User: How can a nanobody grip a patch of beta strands and loops where greasy side chains, which favor burial, lie beside charged ones, which need water or a polar partner? The site belongs to a PEGA domain-containing protein from Pseudomonadota.

Target: MNKGVTLLLVTGAFIGSMLTEGCTQMPTEKQSVSDMRPQISFKADGNRAQSSRVIVDGLDMGVVSDFIDGKSAVRVLPGTHIVSVISDTGVLLTEKVYLGDGVSRSFIVK

Starting nanobody: EVQLVESGGGLVQPGGSLRLSCAASGFTFSRALMSWVRQAPGKGLEWVATILSDGSLIDYVDSVKGRFTISRDNAKKSLYLQMNSLRAEDTAVYYCARGPNKDLEGNYRGQGTLVTVSS

Structure prediction before any mutation:
Amino acid sequence: MNKGVTLLLVTGAFIGSMLTEGCTQMPTEKQSVSDMRPQISFKADGNRAQSSRVIVDGLDMGVVSDFIDGKSAVRVLPGTHIVSVISDTGVLLTEKVYLGDGVSRSFIVK
Amino acid sequence: EVQLVESGGGLVQPGGSLRLSCAASGFTFSRALMSWVRQAPGKGLEWVATILSDGSLIDYVDSVKGRFTISRDNAKKSLYLQMNSLRAEDTAVYYCARGPNKDLEGNYRGQGTLVTVSS
Repeated sequence: MNKGVTLLLVTGAFIGSMLTEGCTQMPTEKQSVSDMRPQISFKADGNRAQSSRVIVDGLDMGVVSDFIDGKSAVRVLPGTHIVSVISDTGVLLTEKVYLGDGVSRSFIVK
Repeated sequence: EVQLVESGGGLVQPGGSLRLSCAASGFTFSRALMSWVRQAPGKGLEWVATILSDGSLIDYVDSVKGRFTISRDNAKKSLYLQMNSLRAEDTAVYYCARGPNKDLEGNYRGQGTLVTVSS
């Protein structure tokens, strides 16, 4: 095994196989990626922001901490959506956004 | 298809009471943030009250606090508004809505029920 083979070995094994992490369907396996619906996620610091409720089109989807950017996401149909984040102190965020297929959108919750 | 059907409106004297109901179908009601909004003659939509899916957060516009009570029954997929101490300025068409009411929000509301408060 030499330095050139390490590069070629890794191109077949490492860069190819290590770079194939995307082809294993990063979305949940119970909901196949054949449905390329938009994804909504959040960036939040602090307990209040993270424990706040995520409301999409009027539906309670759970808490912000369940949908942190890079960890998990809410899936919606393509089109215009109203995204709200609501805490015990009131509405922290409300935005009307258009989301197309394959789009990921992250919201900052303060 | 989302459907919201309001009922219980009518003519009532000032100081009277009325209870509005909203029957919901076509969505998971127990997950929905629900609101009442109203439109007085010749005016725009005004948000009245909102209740979170599990009832843990309730809020009202200042003009109805202490007089109106929003409630829900998730098993019956129903939203309610108990209106007490009614005033002439409460005269409006009342709409059941899914979601918080914002300037841009008009989605998912019923046809409304008319409340007239008059002597």

Expert: It has to match both shape and chemistry, which we can examine by comparing each candidate with the incumbent, the best design so far. All structures and outcomes here are computed, not measured. Numbering is sequential along each chain and follows no antibody scheme.

User: What happens with isoleucine in place of Ala32 in the binder's CDR1, plus valine in place of Leu57 in CDR2?

Expert: Predicted binding is greatly reduced. Ala32 grazes target Gly58 and Leu59, while Leu57 brushes target Ile86, Ser87 and Asp88. The candidate has no reliable pose, and neither substitution can be blamed alone.

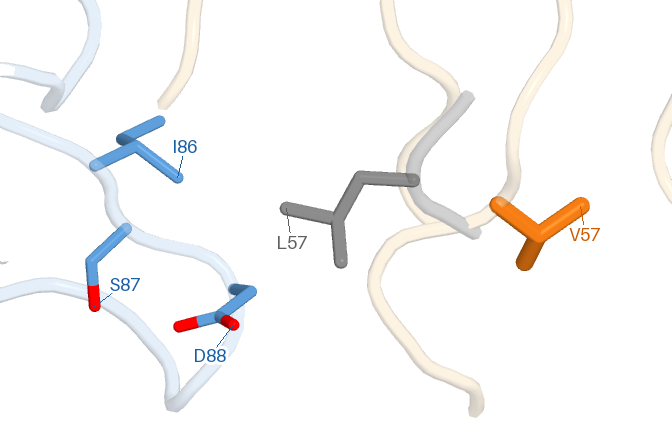
Valine (orange) in place of Leu57 (gray), overlaid on the incumbent's pose, with target Ile86, Ser87 and Asp88 (blue). The close-ups each come from a single predicted structure, whose polar contacts are dashed; a bond that most other predictions lack is treated as absent in the text.

User: And phenylalanine in place of Gly99, in CDR3?

Expert: It scores far below the incumbent. Gly99 lightly touches target Gly58, and the candidate cannot be placed confidently. The ring may lack room, or the loop may need glycine's flexibility.

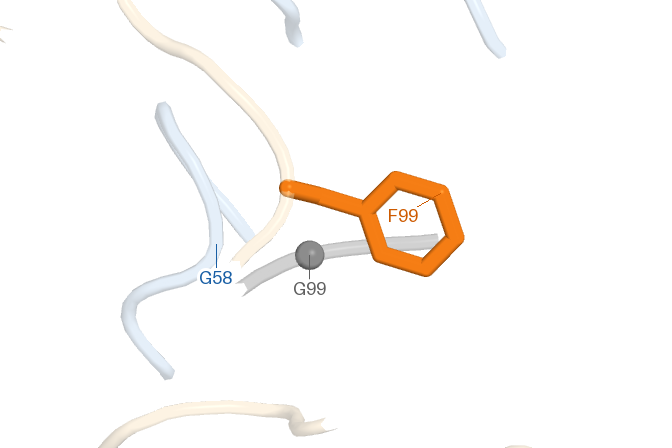
Phenylalanine in place of Gly99, overlaid on the incumbent's pose, with target Gly58.

User: What about serine in place of Ala32?

Expert: This is predicted to impair binding severely. Alanine's slight contact with target Gly58 and Leu59 gives way to an uncertain pose. Even a hydroxyl may be costly if buried without a partner.

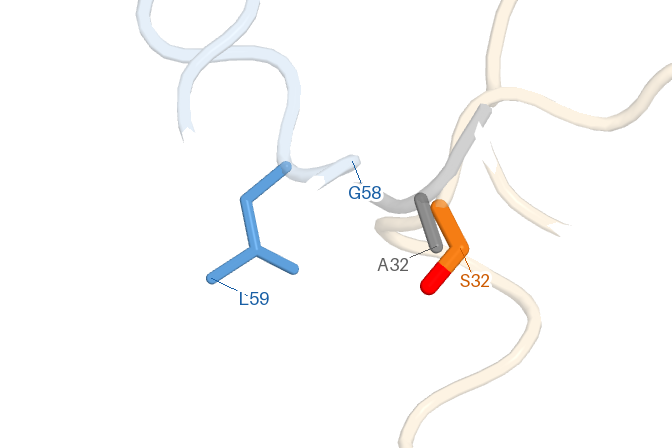
Serine in place of Ala32, with target Gly58 and Leu59.

User: And glutamine in place of Ala32?

Expert: It is computed to be strongly unfavorable, with no dependable pose. Every replacement tried here is larger than alanine, suggesting little space beside target Gly58 and Leu59.

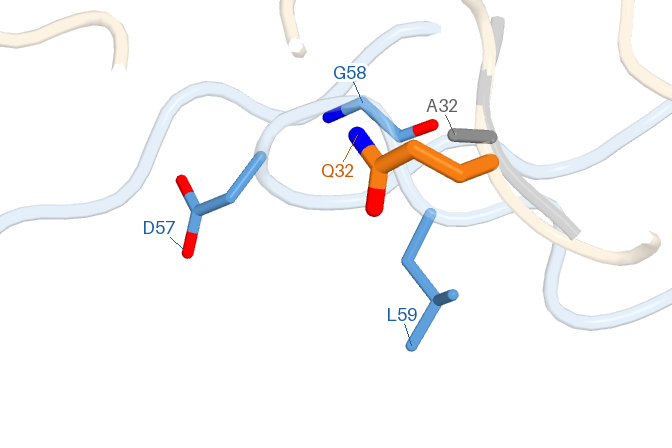
Glutamine in place of Ala32, with target Asp57, Gly58 and Leu59.

User: How about tyrosine in place of Asp54 in CDR2, with serine in place of Pro100 in CDR3?

Expert: The candidate is predicted to bind worse. Asp54 forms a salt bridge with target Arg53, which neutral tyrosine cannot do, and Pro100 skims target Ser84. The new pose is uncertain, and the two effects cannot be separated.

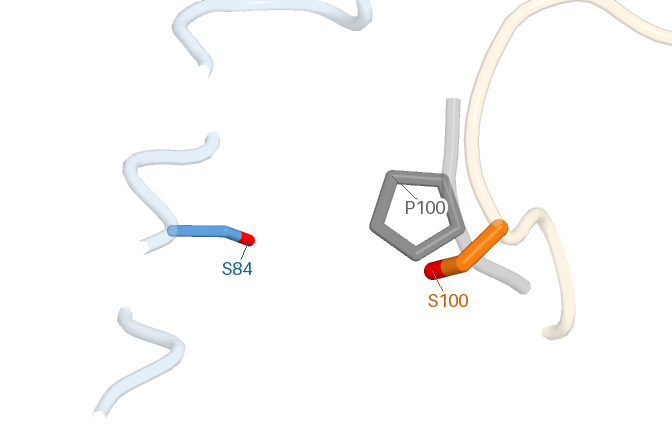
Serine in place of Pro100, with target Ser84.

User: What does tryptophan in place of Leu57 do?

Expert: Predicted binding is essentially unchanged. Leucine only brushes target Ile86, Ser87 and Asp88, whereas tryptophan rests against target Ile86, Gly90 and Val91. The fuller contact brings no evident benefit, so leucine stays.

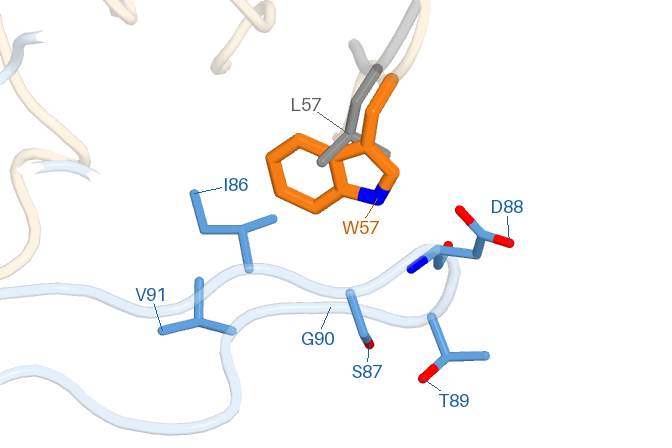
Tryptophan in place of Leu57, with target Ile86 through Val91.

User: And valine in place of Pro100?

Expert: This is predicted to improve binding, and the candidate becomes the incumbent. Proline scarcely reaches target Ser84, while valine packs against target Ile86. Its branched hydrocarbon probably helps shield that greasy strand residue from water.

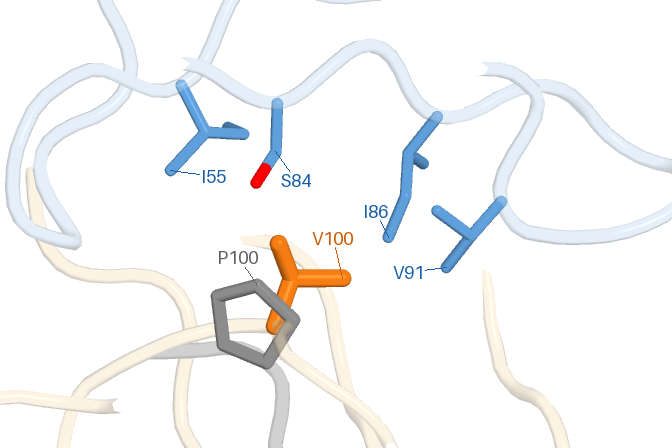
Valine in place of Pro100, with the old binder overlaid on the new pose and target Ile55, Ser84, Ile86 and Val91.

User: With Val100 carried forward, what about phenylalanine in place of Leu33, in CDR1?

Expert: Predicted binding is sharply reduced. Leu33 nestles against target Ile55 and Ile86, and its backbone hydrogen-bonds to that of target Gly58. No trustworthy pose emerges with phenylalanine, whose rigid ring may fit poorly despite being hydrophobic.

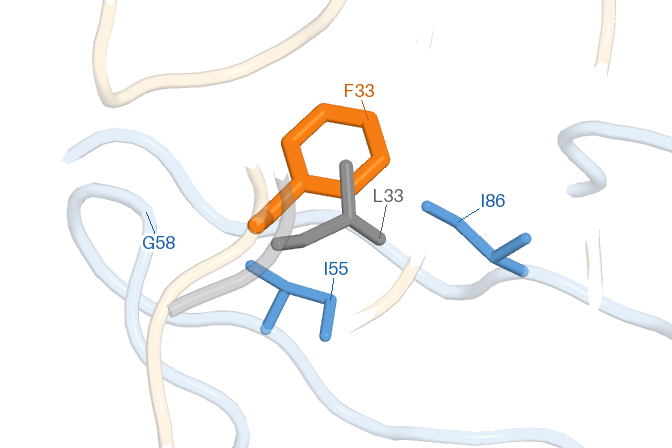
Phenylalanine in place of Leu33, with target Ile55, Gly58 and Ile86.

User: And tyrosine in place of Leu33?

Expert: It also scores far below the incumbent, with no settled pose. Like phenylalanine, it may be too bulky for leucine's spot against target Ile55 and Ile86.

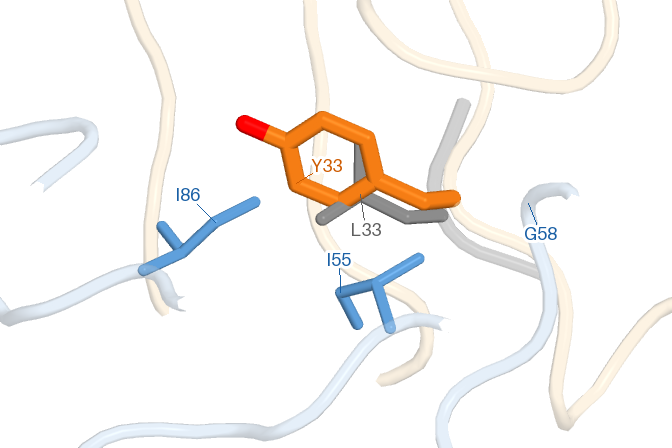
Tyrosine in place of Leu33, with target Ile55, Gly58 and Ile86.

User: What about aspartate in place of Leu33?

Expert: The candidate is predicted to bind much worse. Its contacts are uncertain, but a charge would poorly suit the target's two isoleucines. Together with the aromatic substitutions, this suggests that both shape and hydrophobicity matter here.

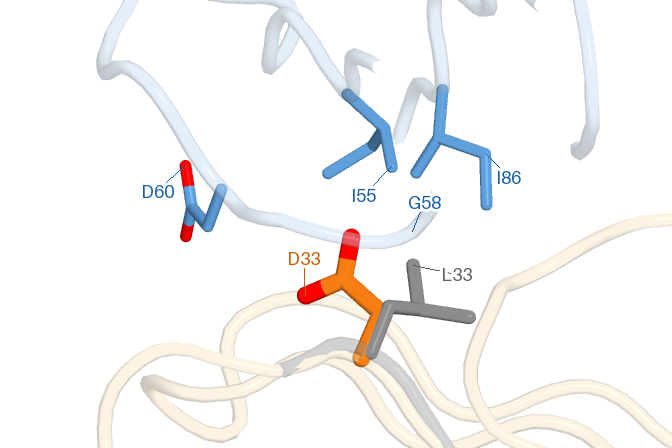
Aspartate in place of Leu33, overlaid on the incumbent's pose, with target Ile55, Gly58, Asp60 and Ile86.

User: How does lysine in place of Leu57 fare?

Expert: It is computed to be highly unfavorable. In this incumbent, Leu57 lies against target Ile86, Ser87 and Asp88; lysine yields no reliable pose despite the nearby acid. Since tryptophan is tolerated, charge beside target Ile86 seems a likelier problem than size.

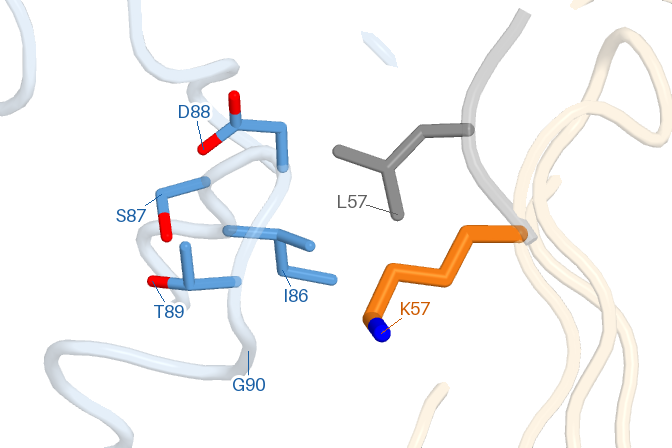
Lysine in place of Leu57, with target Ile86 through Gly90.

User: And tyrosine in place of Asn101, in CDR3?

Expert: Predicted binding is improved, so Tyr101 joins Val100 in the incumbent. Asparagine has no consistent contact, whereas tyrosine covers target Ile86 and Val91, plausibly burying more nonpolar surface. Binder Leu104 also gains contact with target Val91 and Thr94, while binder Leu57 loses target Asp88.

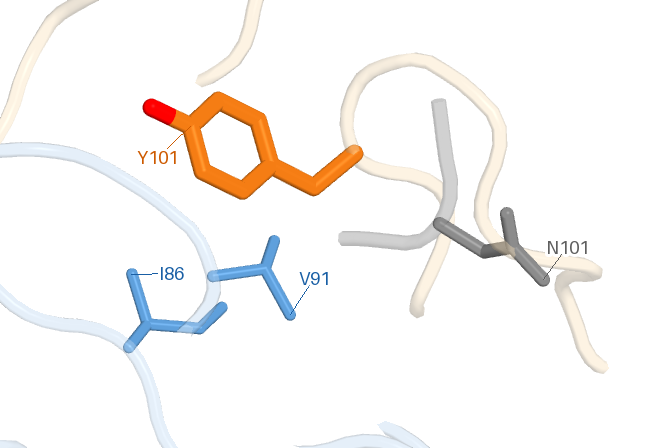
Tyrosine in place of Asn101, with the old binder overlaid on the new pose and target Ile86 and Val91.

User: What about tyrosine in place of Leu52, in CDR2?

Expert: This is predicted to impair binding greatly. Leucine leans on target Arg53; tyrosine keeps that contact, hydrogen-bonds to the arginine and reaches target Ile55. Elsewhere, binder Glu105 gains target Ile82 and binder Leu104 loses target Val91. These contacts do not readily explain so large a drop.

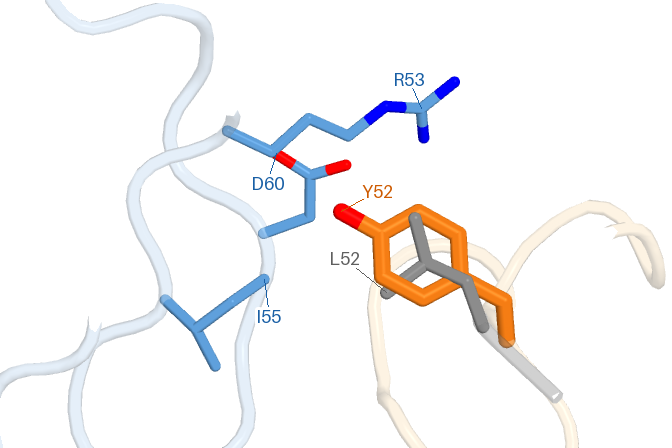
Tyrosine in place of Leu52, with target Arg53, Ile55 and Asp60.

User: And threonine in place of Ser56, also in CDR2?

Expert: It scores about level with the incumbent, so serine stays. Serine hydrogen-bonds to target Arg53, while threonine only grazes it. That bond may be worth little because water can replace it.

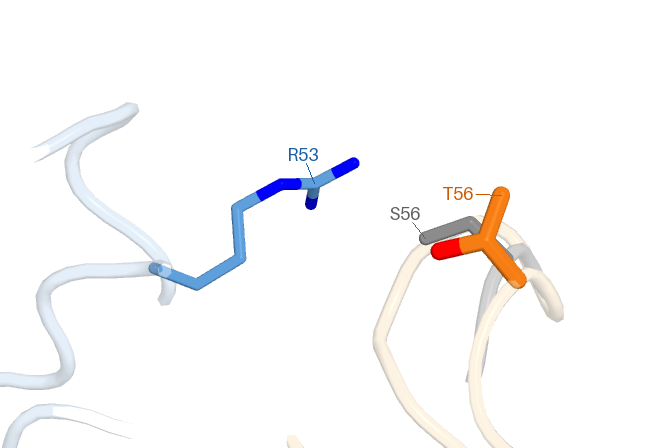
Threonine in place of Ser56, with target Arg53.

User: What happens with isoleucine in place of Leu33 and glutamine in place of Asp54?

Expert: The pair scores far below the incumbent. Ile33 keeps leucine's contact with target Ile55 and backbone bond to target Gly58, and also packs against that glycine. Gln54 loses the salt bridge to target Arg53 and finds no steady partner. Packing also disappears between binder Leu52 and target Arg53, and between binder Arg98 and target Gly58. Altered branching, lost charge or both could be responsible.

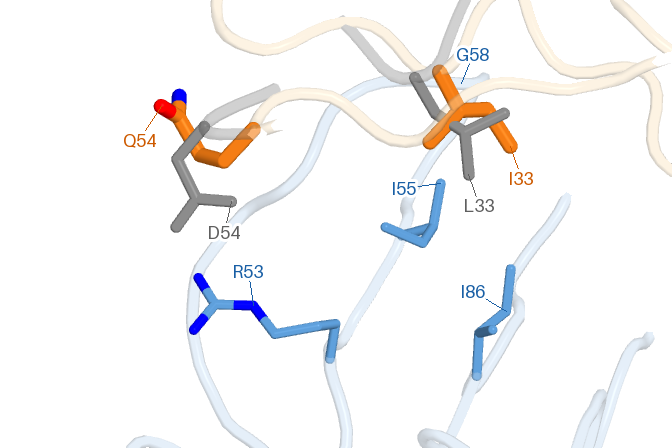
Isoleucine in place of Leu33 and glutamine in place of Asp54, with target Arg53, Ile55, Gly58 and Ile86.

User: How about phenylalanine in place of Arg31 in CDR1, with aspartate in place of Leu52?

Expert: Predicted binding is greatly reduced. In the incumbent, Arg31 bonds backbone to backbone with target Asp60, and Leu52 rests on target Arg53. Although aspartate could in principle pair with that arginine, no convincing pose emerges, and the cause remains unresolved.

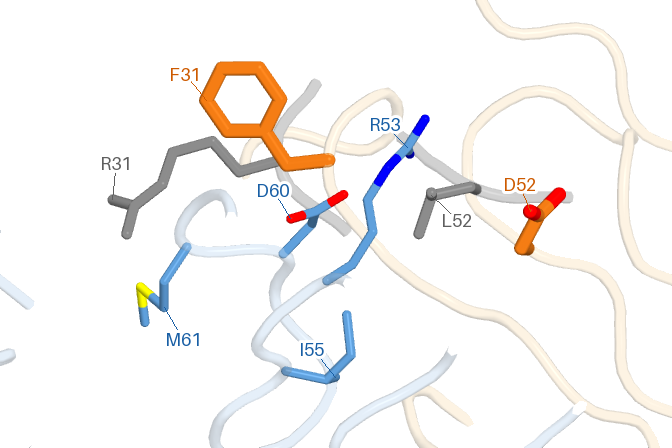
Phenylalanine in place of Arg31 and aspartate in place of Leu52, with target Arg53, Ile55, Asp60 and Met61.

User: And glutamate in place of Asp54?

Expert: Predicted binding is about the same, and aspartate stays. The longer glutamate keeps the charge but makes no steady contact, so the salt bridge to target Arg53 appears dispensable. Negative charge nearby may still help.

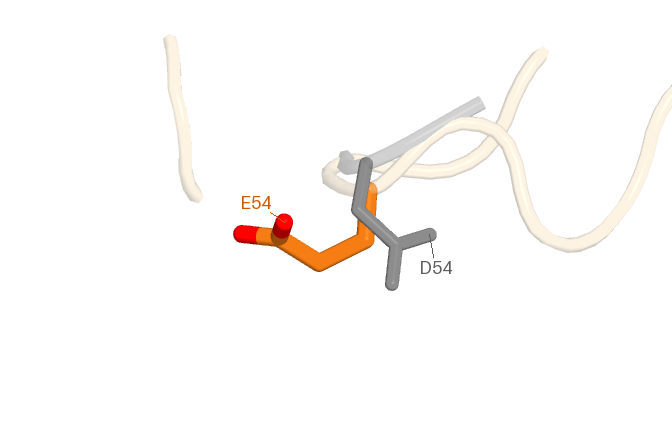
Glutamate in place of Asp54, with the old binder overlaid on the new pose and no target residue close enough to draw.

User: What about methionine in place of Arg31, with valine in place of Leu104 in CDR3?

Expert: This candidate is predicted to bind better and becomes the incumbent. Met31 keeps the backbone bond to target Asp60, Val104 keeps the packing against target Val91 and Thr94, and binder Glu105 gains contact with target Ile82. A subtle reseating of the loops is possible, but neither substitution can be credited alone.

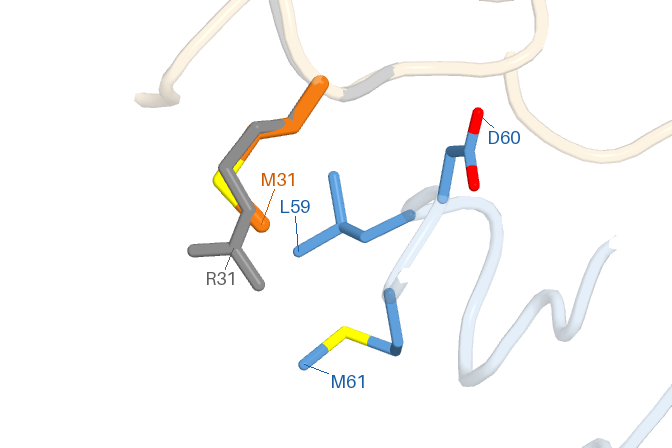
Methionine in place of Arg31, with target Leu59, Asp60 and Met61.

User: Which design ranks highest overall?

Expert: The one carrying Met31, Val100, Tyr101 and Val104 scores far above the start and has a confidently predicted interface.

Its sequence: EVQLVESGGGLVQPGGSLRLSCAASGFTFSMALMSWVRQAPGKGLEWVATILSDGSLIDYVDSVKGRFTISRDNAKKSLYLQMNSLRAEDTAVYYCARGVYKDVEGNYRGQGTLVTVSS

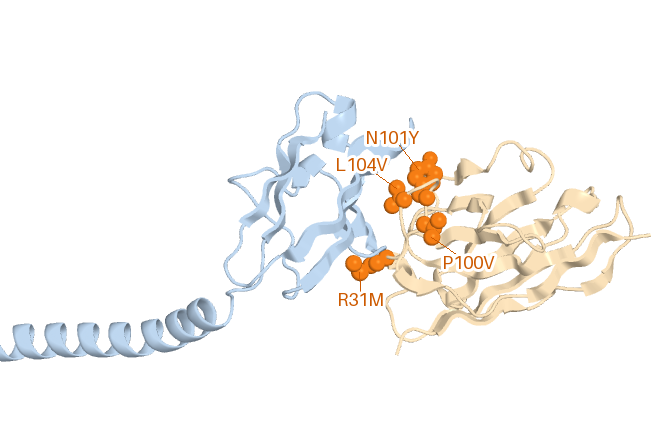
The final complex, with the target pale blue, the binder pale orange and side chains differing from the start as orange spheres.

User: So what does this target want from a binder?

Expert: The predictions favor nonpolar cover from CDR3. Valine is preferred at binder position 100, although its contact with target Ile86 is not evident in the final model. Tyr101 lies over target Ile86, Gly90 and Val91, and Val104 meets target Val91 and Thr94.

They also favor keeping a polar grip on target Asp57 through Asp60. Binder positions 31 and 33 supply backbone hydrogen bonds, Ser53 bonds to target Asp60, and Arg98 and Asn107 bond to the backbone of target Asp57. Leucine suits binder positions 33 and 52, against target Ile55 and Arg53 respectively. Binder acids Asp54 and Glu105 pair with target Arg53 and Lys96, though Asp54 also sits near the like charge of target Asp60.

The predictions argue against enlarging binder Ala32, adding a large ring at 33, 52 or 99, or placing aspartate at 33 or lysine at 57. Extra contacts alone do not ensure better predicted binding.